Scientist: Which surface of the target does this antibody Fv cover?

Colleague: Mainly one helix and the loop after it, plus the nearby N-terminus and a strand. The target is a glutaredoxin domain-containing protein from Pentapetalae. All structures and binding effects here are computed predictions, not measurements.

Scientist: Here is the target: MDRVAKLASQKAVVIFSKSSCCMCHAIKRLFYEQGVSPAIYELDEDARGKEMEWALTRLGCKPPVPAVFIGGKFVGSANTILTLQLNGSLKNLLKNAGAIWL

And the starting design: VH: QVQLLESGGKLVKPGGSLRLSCAASGFTFSNYSMIWIRQAPGKGLEWISYIGVLENRTIYADSLMGRFTISRDNAKNSLYLQMNSLRTEDTAVYYCAREELVVSSSGHLYAELDHWGQGTLVTVSS VL: DIVMTQSPLSLPVTPGEPASISCRSSQSLELSEGVYYLEWYLQKPGQSPQLLIYLASNRASGVPDRFSGSGSGTDFTLKISRVEAEDAGVYYCMQTYELPDTFGGGTKVEIK

Predicted complex (target, then binder):
Amino acid sequence: MDRVAKLASQKAVVIFSKSSCCMCHAIKRLFYEQGVSPAIYELDEDARGKEMEWALTRLGCKPPVPAVFIGGKFVGSANTILTLQLNGSLKNLLKNAGAIWL
Amino acid sequence: QVQLLESGGKLVKPGGSLRLSCAASGFTFSNYSMIWIRQAPGKGLEWISYIGVLENRTIYADSLMGRFTISRDNAKNSLYLQMNSLRTEDTAVYYCAREELVVSSSGHLYAELDHWGQGTLVTVSS
Amino acid sequence: DIVMTQSPLSLPVTPGEPASISCRSSQSLELSEGVYYLEWYLQKPGQSPQLLIYLASNRASGVPDRFSGSGSGTDFTLKISRVEAEDAGVYYCMQTYELPDTFGGGTKVEIK
């Protein structure tokens, strides 16, 4: 938890990801298209990546990646992010975290 | 100080329903995964259900066969266990426990059930 | 669900003598090389269970060094080098490798 919590607080948007994950790529592109530059942590490239994946699962992420944090708070995995995009709420979360202004 | 207090245990007939509560205090309840564990008289511990911090994800032991539902109300600092279609085998003391995710001195992550309630007795008998 | 099997079920021990408790899992508990998600808890009479060993071999804070854990893969052992009267109770292994977590059946250690 300590490593996950520290990394999740590093930028306004943080994504825990695997470089081999197609849905992780789609979520990263979604944020880039909104003009956001998230911090990306590729768990399949990290020495402690399996332990961080285990911790995300224990916190309630399913699947454990992509795991998206906005303003240091967990928002969701891919389905949650896509739902927030479709209903317009994602823009408000990004604005409140200072990731975008308008 | 962390405190967990279960309530709602009582005598019920087979086939009945019962809702247990666990009142939490002394910590930020919404930041912790919570677990129900039971112990039948003279028997071992049985892990029964989990509710996570994120998106209220729930997991159950297979042995429950979908008869129990865990839930939480973070505004009330309360954990619940709805038990349906009760059987005599469900007779036990029911504990709520807090799960802490810990970083060891060597940097490894592990889980600890660091605080347990006193338990509430559920008796299922005709 | 991962099945955890403990033996023996009951272990009477003379004070000062060693004790050994076995726990086997139905699948490997290795998350990464050398990291095993197996814990040992002790439930003393009238008390809540307390963590003794985490990650198969690491003593929790305040646990005396007479307690040691070992094992890998699917086979794990808790040893008490010299049993004392306060060690009486029921010992449980528990896996946290995947949800749902599961306990072993318990080993009752009795001091004679």
């Amino acid at each position: 938890m300590d490593r996950v919590a520290k990394l999740a607080s590093q930028k306004a948007v943080v994504i825990f990801s695997k470089s081999s994950c197609c849905m992780c790529h789609a979520i990263k592109r979604l944020f880039y298209e909104q003009g956001v530059s998230p911090a990306i942590y590729e768990l399949d490239e990290d020495a402690r990546g399996k332990e961080m994946e285990w911790a995300l699962t224990r916190l309630g992420c399913k699947p454990p990646v992509p795991a998206v944090f906005i303003g240091g708070k967990f928002v969701g995995s891919a389905n949650t992010i896509l739902t927030l995009q479709l209903n317009g709420s994602l823009k408000n979360l990004l604005k409140n975290a200072g990731a975008i202004w308008l | 100080q962390v405190q967990l207090l279960e309530s709602g245990g009582k005598l019920v007939k087979p086939g009945g329903s019962l809702r247990l509560s666990c009142a939490a205090s002394g910590f930020t309840f919404s930041n912790y995964s919570m677990i129900w564990i039971r112990q039948a008289p003279g028997k071992g511990l049985e892990w029964i259900s989990y509710i996570g911090v994120l998106e209220n994800r729930t997991i159950y032991a297979d042995s429950l066969m979908g008869r129990f539902t865990i839930s939480r109300d973070n505004a009330k600092n309360s954990l619940y266990l709805q038990m349906n279609s009760l059987r005599t085998e469900d007779t036990a003391v029911y504990y709520c426990a807090r799960e802490e995710l810990v970083v060891s001195s060597s940097g490894h992550l592990y889980a600890e059930l660091d605080h347990w309630g006193q338990g509430t007795l559920v008796t299922v008998s005709s | 669900d991962i099945v955890m099997t403990q033996s023996p079920l009951s272990l009477p021990v003379t004070p000062g003598e060693p004790a050994s408790i076995s726990c086997r899992s139905s699948q490997s508990l290795e998350l990464s090389e050398g990291v095993y998600y197996l814990e040992w808890y002790l439930q003393k009479p009238g008390q809540s269970p307390q963590l003794l060993i985490y990650l198969a071999s690491n003593r929790a804070s305040g646990v005396p060094d007479r307690f040691s854990g070992s094992g890998s893969g699917t086979d794990f052992t808790l040893k008490i080098s010299r049993v004392e009267a306060e060690d009486a109770g029921v010992y449980y292994c528990m896996q946290t490798y995947e949800l749902p977590d599961t306990f072993g059946g318990g080993t009752k250690v009795e001091i004679k």

Colleague: HC and LC mark the binder's heavy and light chains, each numbered sequentially; unprefixed residues are the target's. Only improvements are carried into the current lead.

Scientist: The first trial changes HC Glu55 to Ile and LC Asp101 to Tyr. The glutamate touches Phe74 and hydrogen-bonds to Thr80; the aspartate salt-bridges Arg58. Does this favour binding or disfavour it?

Colleague: It heavily disfavours predicted binding. No reliable pose emerges, so the new contacts are unknown. Losing the salt bridge may contribute.

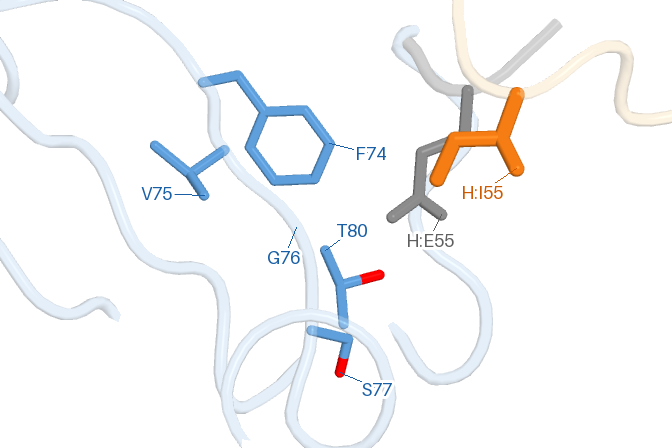
HC Glu55 (gray) to Ile (orange), with target Phe74 and Thr80 in blue. Only one of the repeated predictions is pictured each time, with dashes for its possible hydrogen bonds; the text goes by what most predictions agree on, which may be fewer bonds.

Scientist: HC Arg57 touches Gly60 and the like-charged Lys62. Does changing it to Pro make the association less stable?

Colleague: No, predicted stability is about the same. Proline keeps only Gly60, so reduced repulsion may offset lost packing.

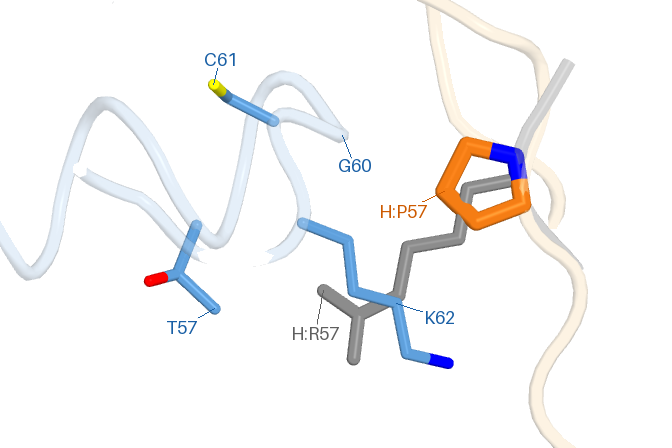
HC Arg57 to Pro, with Gly60 and Lys62.

Scientist: HC Leu101 contacts Trp54, Ala55 and Leu59; LC Leu31 contacts Lys50, Glu51 and Trp54. Do HC Leu101 to Met and LC Leu31 to Pro give the target a stronger partner?

Colleague: No, a weaker one is predicted. Methionine loses Leu59, proline only grazes Lys50, and HC Ser33 and HC Val53 lose hydrogen bonds to the target backbone. Thinner coverage of the helix probably hurts, though either substitution could be responsible.

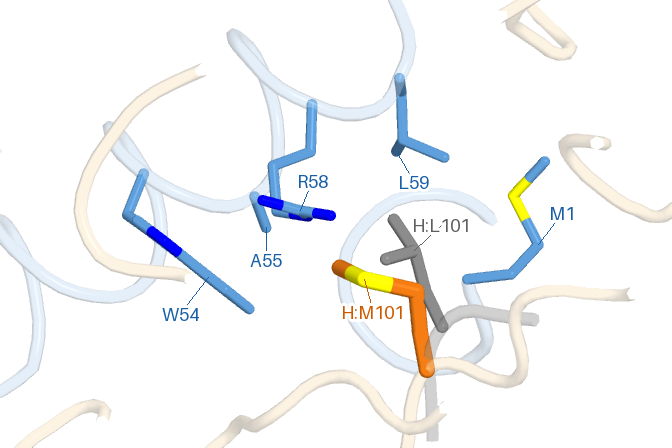
HC Leu101 to Met, with Trp54, Ala55 and Leu59.

Scientist: HC Leu54 touches Leu59, Gly60 and Phe74, with a backbone hydrogen bond to Leu59. Does changing it to Ala, with HC Arg57 to Ile beside Gly60 and Lys62, improve affinity?

Colleague: No, computed affinity is about equal. Alanine retains only Phe74, while isoleucine keeps both neighbours without the charge, possibly compensating.

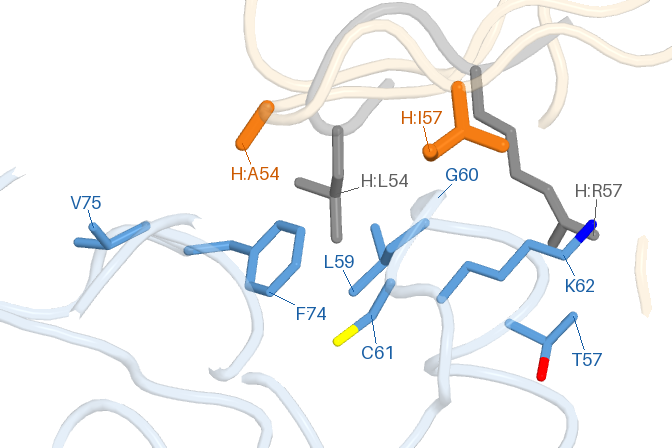
HC Leu54 to Ala and HC Arg57 to Ile, with Leu59, Lys62 and Phe74.

Scientist: HC Gly52 grazes Leu59; HC Leu109 touches Glu51 and Trp54, its backbone hydrogen-bonding to Glu51. Do HC Gly52 to Ala and HC Leu109 to Ile make a weaker binder?

Colleague: Not weaker; predicted stronger, in fact, so both enter the current lead. Alanine brushes Arg58, Leu59 and Gly60, and isoleucine rests against Arg3, Trp54 and Ala55, although HC Val53 loses its bond to Leu59. A snugger fit may explain the gain, but neither substitution can take sole credit.

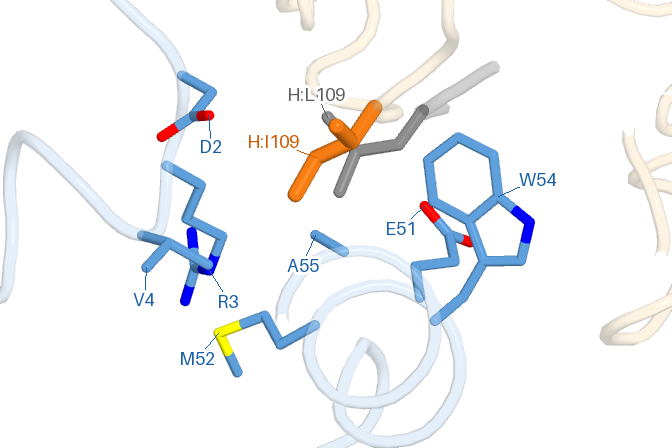
HC Leu109 to Ile, with Arg3, Trp54 and Ala55.

Scientist: Does HC Leu101 to Ile, at the contact with Trp54, Ala55 and Leu59, favour binding or disfavour it?

Colleague: Neither, the prediction suggests. Isoleucine touches Asp2 and Trp54, and HC Ile109 gains Glu51, perhaps an even trade.

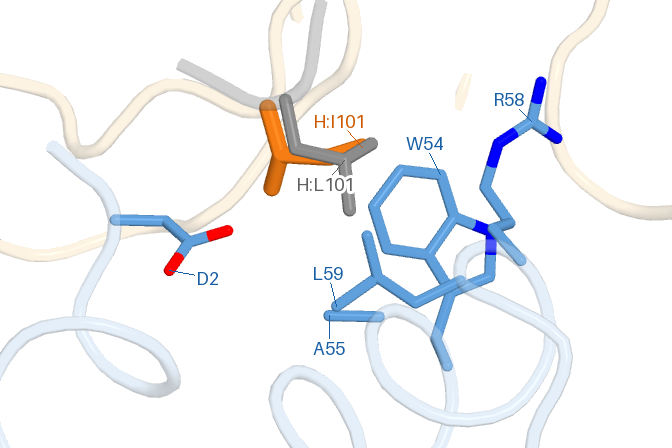
HC Leu101 to Ile, with Asp2 and Trp54.

Scientist: HC Tyr50 hydrogen-bonds to the Arg58 backbone. Does changing it to Gly destabilize the association?

Colleague: No, modelled stability is similar. Glycine makes no consistent contact, suggesting that bond is dispensable.

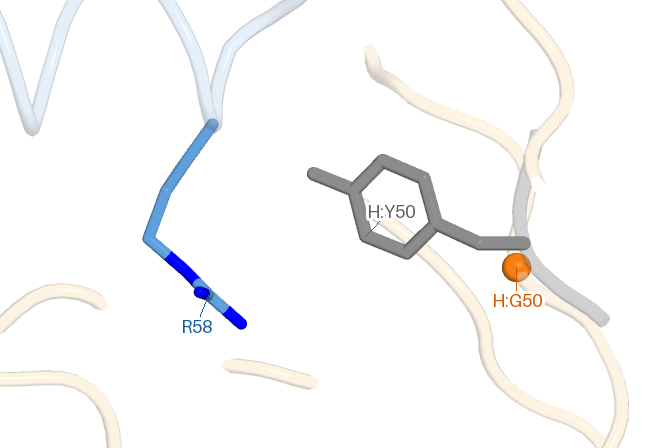
HC Tyr50 to Gly, with Arg58.

Scientist: Could you check whether HC Tyr50 to Arg, at that same bond, makes a stronger partner?

Colleague: An equivalent one is predicted. Arginine keeps the bond, and both it and HC Ala111 lean on Arg58, but the adjacent positive charges may cancel any benefit.

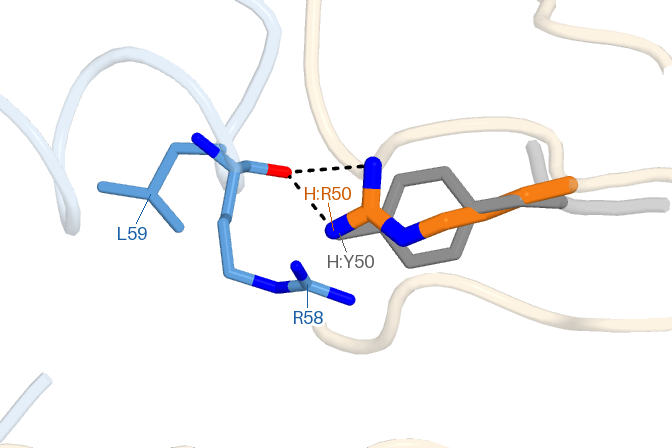
HC Tyr50 to Arg, with Arg58 and Leu59.

Scientist: HC Val103 touches Asp2. Does changing it to Tyr give better affinity than the current lead has?

Colleague: No, about equal predicted affinity. Tyrosine spans Met1, Asp2 and Arg3 and hydrogen-bonds to the Arg3 backbone. Extra coverage of the N-terminus apparently adds little by itself.

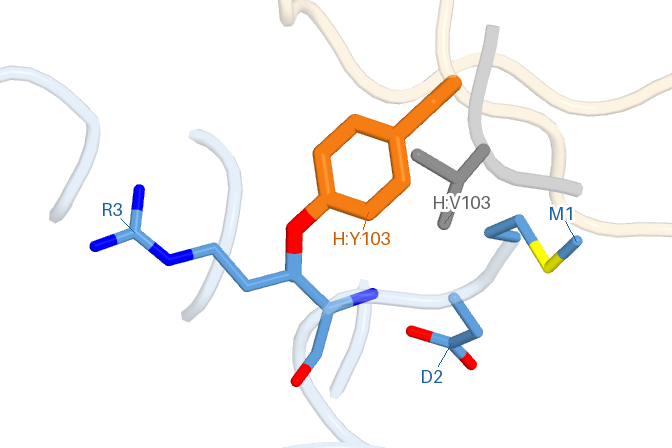
HC Val103 to Tyr, with Met1, Asp2 and Arg3.

Scientist: Take HC Tyr50 to Leu, again at the Arg58 bond, with LC Tyr97 to Thr, where tyrosine skims Trp54. Is this a weaker binder?

Colleague: Not weaker, just equivalent, as modelled. Leucine skims Arg58 and threonine Trp54. HC Val53 and HC Glu55 regain hydrogen bonds, and Lys50 passes from LC Leu31 to LC Ser32. Neither tyrosine seems essential.

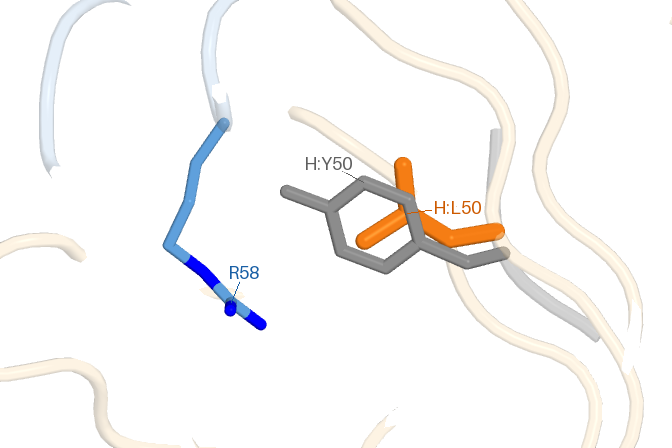
HC Tyr50 to Leu, with Arg58.

Scientist: LC Asp101 salt-bridges Arg58. Does changing it to Trp favour binding or disfavour it?

Colleague: It disfavours predicted binding. Tryptophan lies against Arg58, and LC Tyr97 gains a backbone hydrogen bond to Trp54, but the salt bridge is gone. An arginine enclosed by the binder probably needs a countercharge more than extra packing.

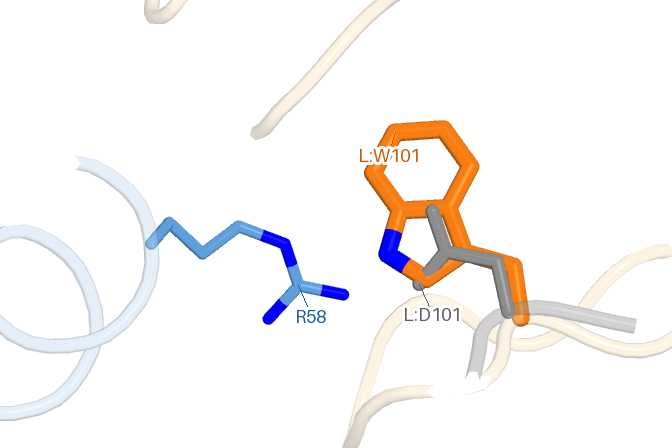
LC Asp101 to Trp, with Arg58.

Scientist: The HC Gly107 backbone hydrogen-bonds to Arg48; HC Ile109 touches Arg3, Trp54 and Ala55. Do HC Gly107 to Tyr and HC Ile109 to Trp make the association less stable?

Colleague: Yes, predicted stability falls. The Arg48 bond survives, tryptophan adds Val4 and Glu51, and HC Leu101 gains Arg58, so the contacts don't explain it. Added bulk or the loss of a flexible glycine might strain the loop.

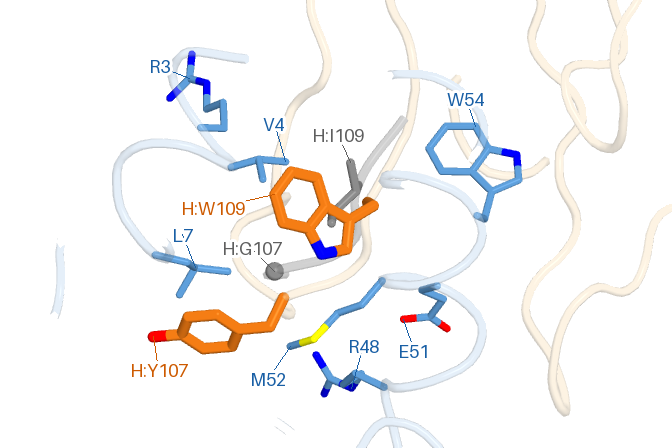
HC Gly107 to Tyr and HC Ile109 to Trp, with Arg48, Glu51 and Trp54.

Scientist: HC Ser33 now only brushes Arg58. Does changing it to Tyr, with HC Ile109 to Phe against Arg3, Trp54 and Ala55, make a stronger partner?

Colleague: No, a weaker one is expected. Tyrosine meets Arg58 and Leu59, and phenylalanine adds Met1, Val4, Glu51 and Met52. More contact need not mean a better fit; either ring may crowd the site.

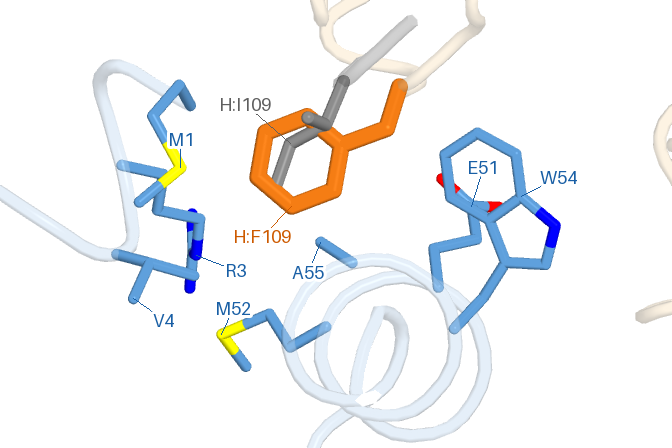
HC Ile109 to Phe, with Arg3, Met52 and Trp54.

Scientist: Does HC Val103 to Glu, at the Asp2 contact, give better affinity?

Colleague: Yes, better predicted affinity, and it joins the current lead. Glutamate touches Asp2 and Arg3, hydrogen-bonds to the Arg3 backbone and salt-bridges Lys6, while HC Val53 regains its Leu59 bond. Tyrosine makes the Arg3 bond without benefit, so charge pairing is the likely difference.

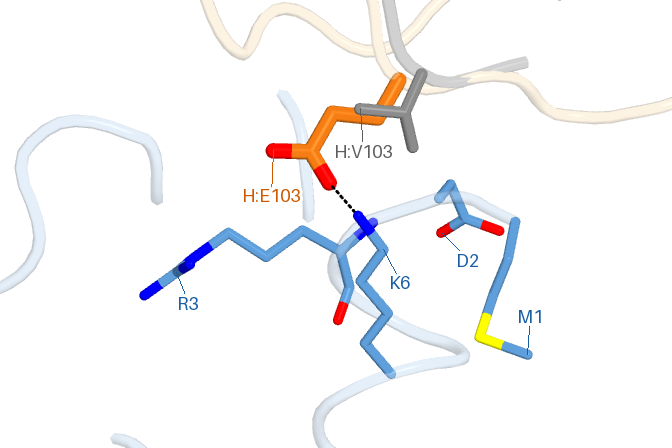
HC Val103 to Glu, with Asp2, Arg3 and Lys6.

Scientist: HC Arg57 touches Gly60 and Lys62. HC Ile109 now contacts Asp2, Arg3, Met52, Trp54 and Ala55, with a backbone bond to Glu51. Does changing both to Leu weaken the binder?

Colleague: No, it is predicted to be equivalent. HC Leu57 keeps only Gly60, HC Leu109 trades packing against Ala55 for Glu51, and HC Leu101 loses Asp2. Similar aliphatic side chains seem to fit comparably at HC position 109.

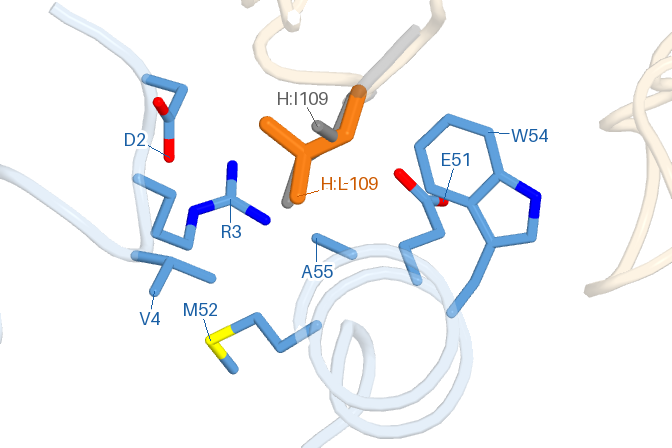
HC Ile109 to Leu, with Glu51, Trp54 and Ala55.

Scientist: The LC Thr96 backbone hydrogen-bonds to Trp54 and Arg58. Does changing it to Ile favour binding or disfavour it?

Colleague: Neither, as computed. Isoleucine adds packing against Trp54 and keeps both bonds, probably because they don't involve its side chain.

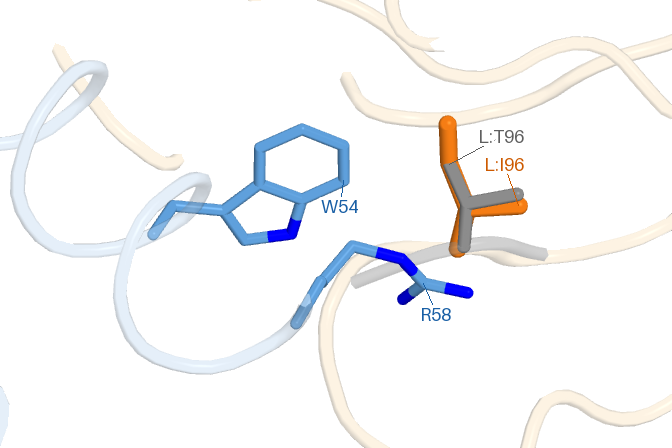
LC Thr96 to Ile, with Trp54 and Arg58.

Scientist: HC Val102 hardly reaches Asp2. Does changing it to Phe destabilize the association?

Colleague: No, predicted stability is about the same. Phenylalanine also just grazes Asp2, suggesting a peripheral position.

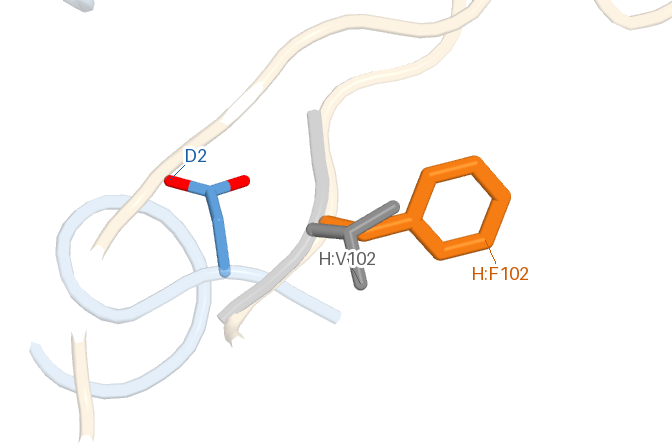
HC Val102 to Phe, with Asp2.

Scientist: HC Glu55 has no persistent contact in the current lead. Could you check whether changing it to Thr makes a stronger partner?

Colleague: Yes, a stronger partner is predicted, so it is kept. Threonine hydrogen-bonds to the Gly60 backbone and touches Gly60 and Phe74, while HC Leu54 gains Leu59 and Phe69. The shorter side chain probably seats this loop better, outweighing lost hydrogen bonds from HC Ser33 and HC Val53 and the lost contact between HC Ile109 and Asp2.

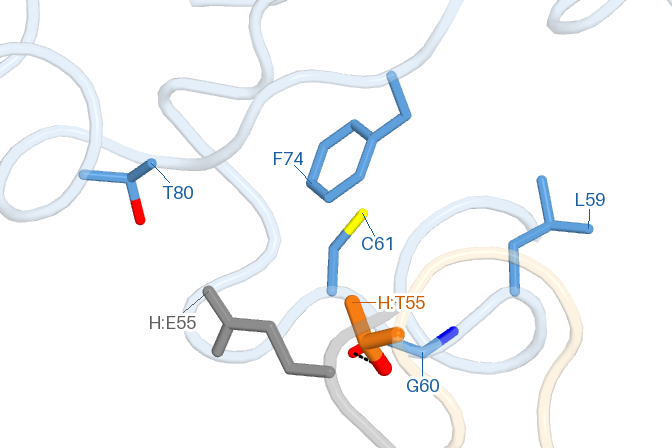
HC Glu55 to Thr, with Gly60 and Phe74.

Scientist: Which design is best overall?

Colleague: The one combining HC Gly52 to Ala, HC Glu55 to Thr, HC Val103 to Glu and HC Leu109 to Ile. It is predicted to bind far better than the start, with a confidently modelled interface: VH: QVQLLESGGKLVKPGGSLRLSCAASGFTFSNYSMIWIRQAPGKGLEWISYIAVLTNRTIYADSLMGRFTISRDNAKNSLYLQMNSLRTEDTAVYYCAREELVESSSGHIYAELDHWGQGTLVTVSS VL: DIVMTQSPLSLPVTPGEPASISCRSSQSLELSEGVYYLEWYLQKPGQSPQLLIYLASNRASGVPDRFSGSGSGTDFTLKISRVEAEDAGVYYCMQTYELPDTFGGGTKVEIK

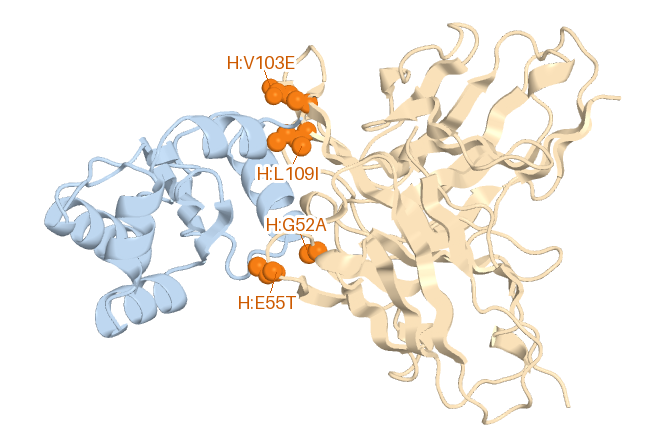
The final complex, with the target pale blue, the binder pale orange and substituted side chains as orange spheres.

Scientist: What does this target want from a binder?

Colleague: The predictions favour acidic side chains facing its positive charges: HC Glu99 and LC Asp101 at Arg58, and HC Glu103 reaching Lys6 and, in the final design, Arg48. They favour moderately sized aliphatic residues around Trp54, at HC positions 101 and 109 and LC position 31, alongside LC Tyr37. Near Leu59, Gly60 and Phe74, the preferred arrangement has small HC Ala52, hydrophobic HC Leu54 and a short hydrogen-bonding side chain, HC Thr55.

HC positions 50, 57 and 102 and LC position 96 tolerate the substitutions tried, without predicted gain. The predictions argue against replacing LC Asp101 with an aromatic residue. Less certainly, because these substitutions come in pairs, they also discourage proline at LC position 31 and large rings at HC positions 33, 107 and 109.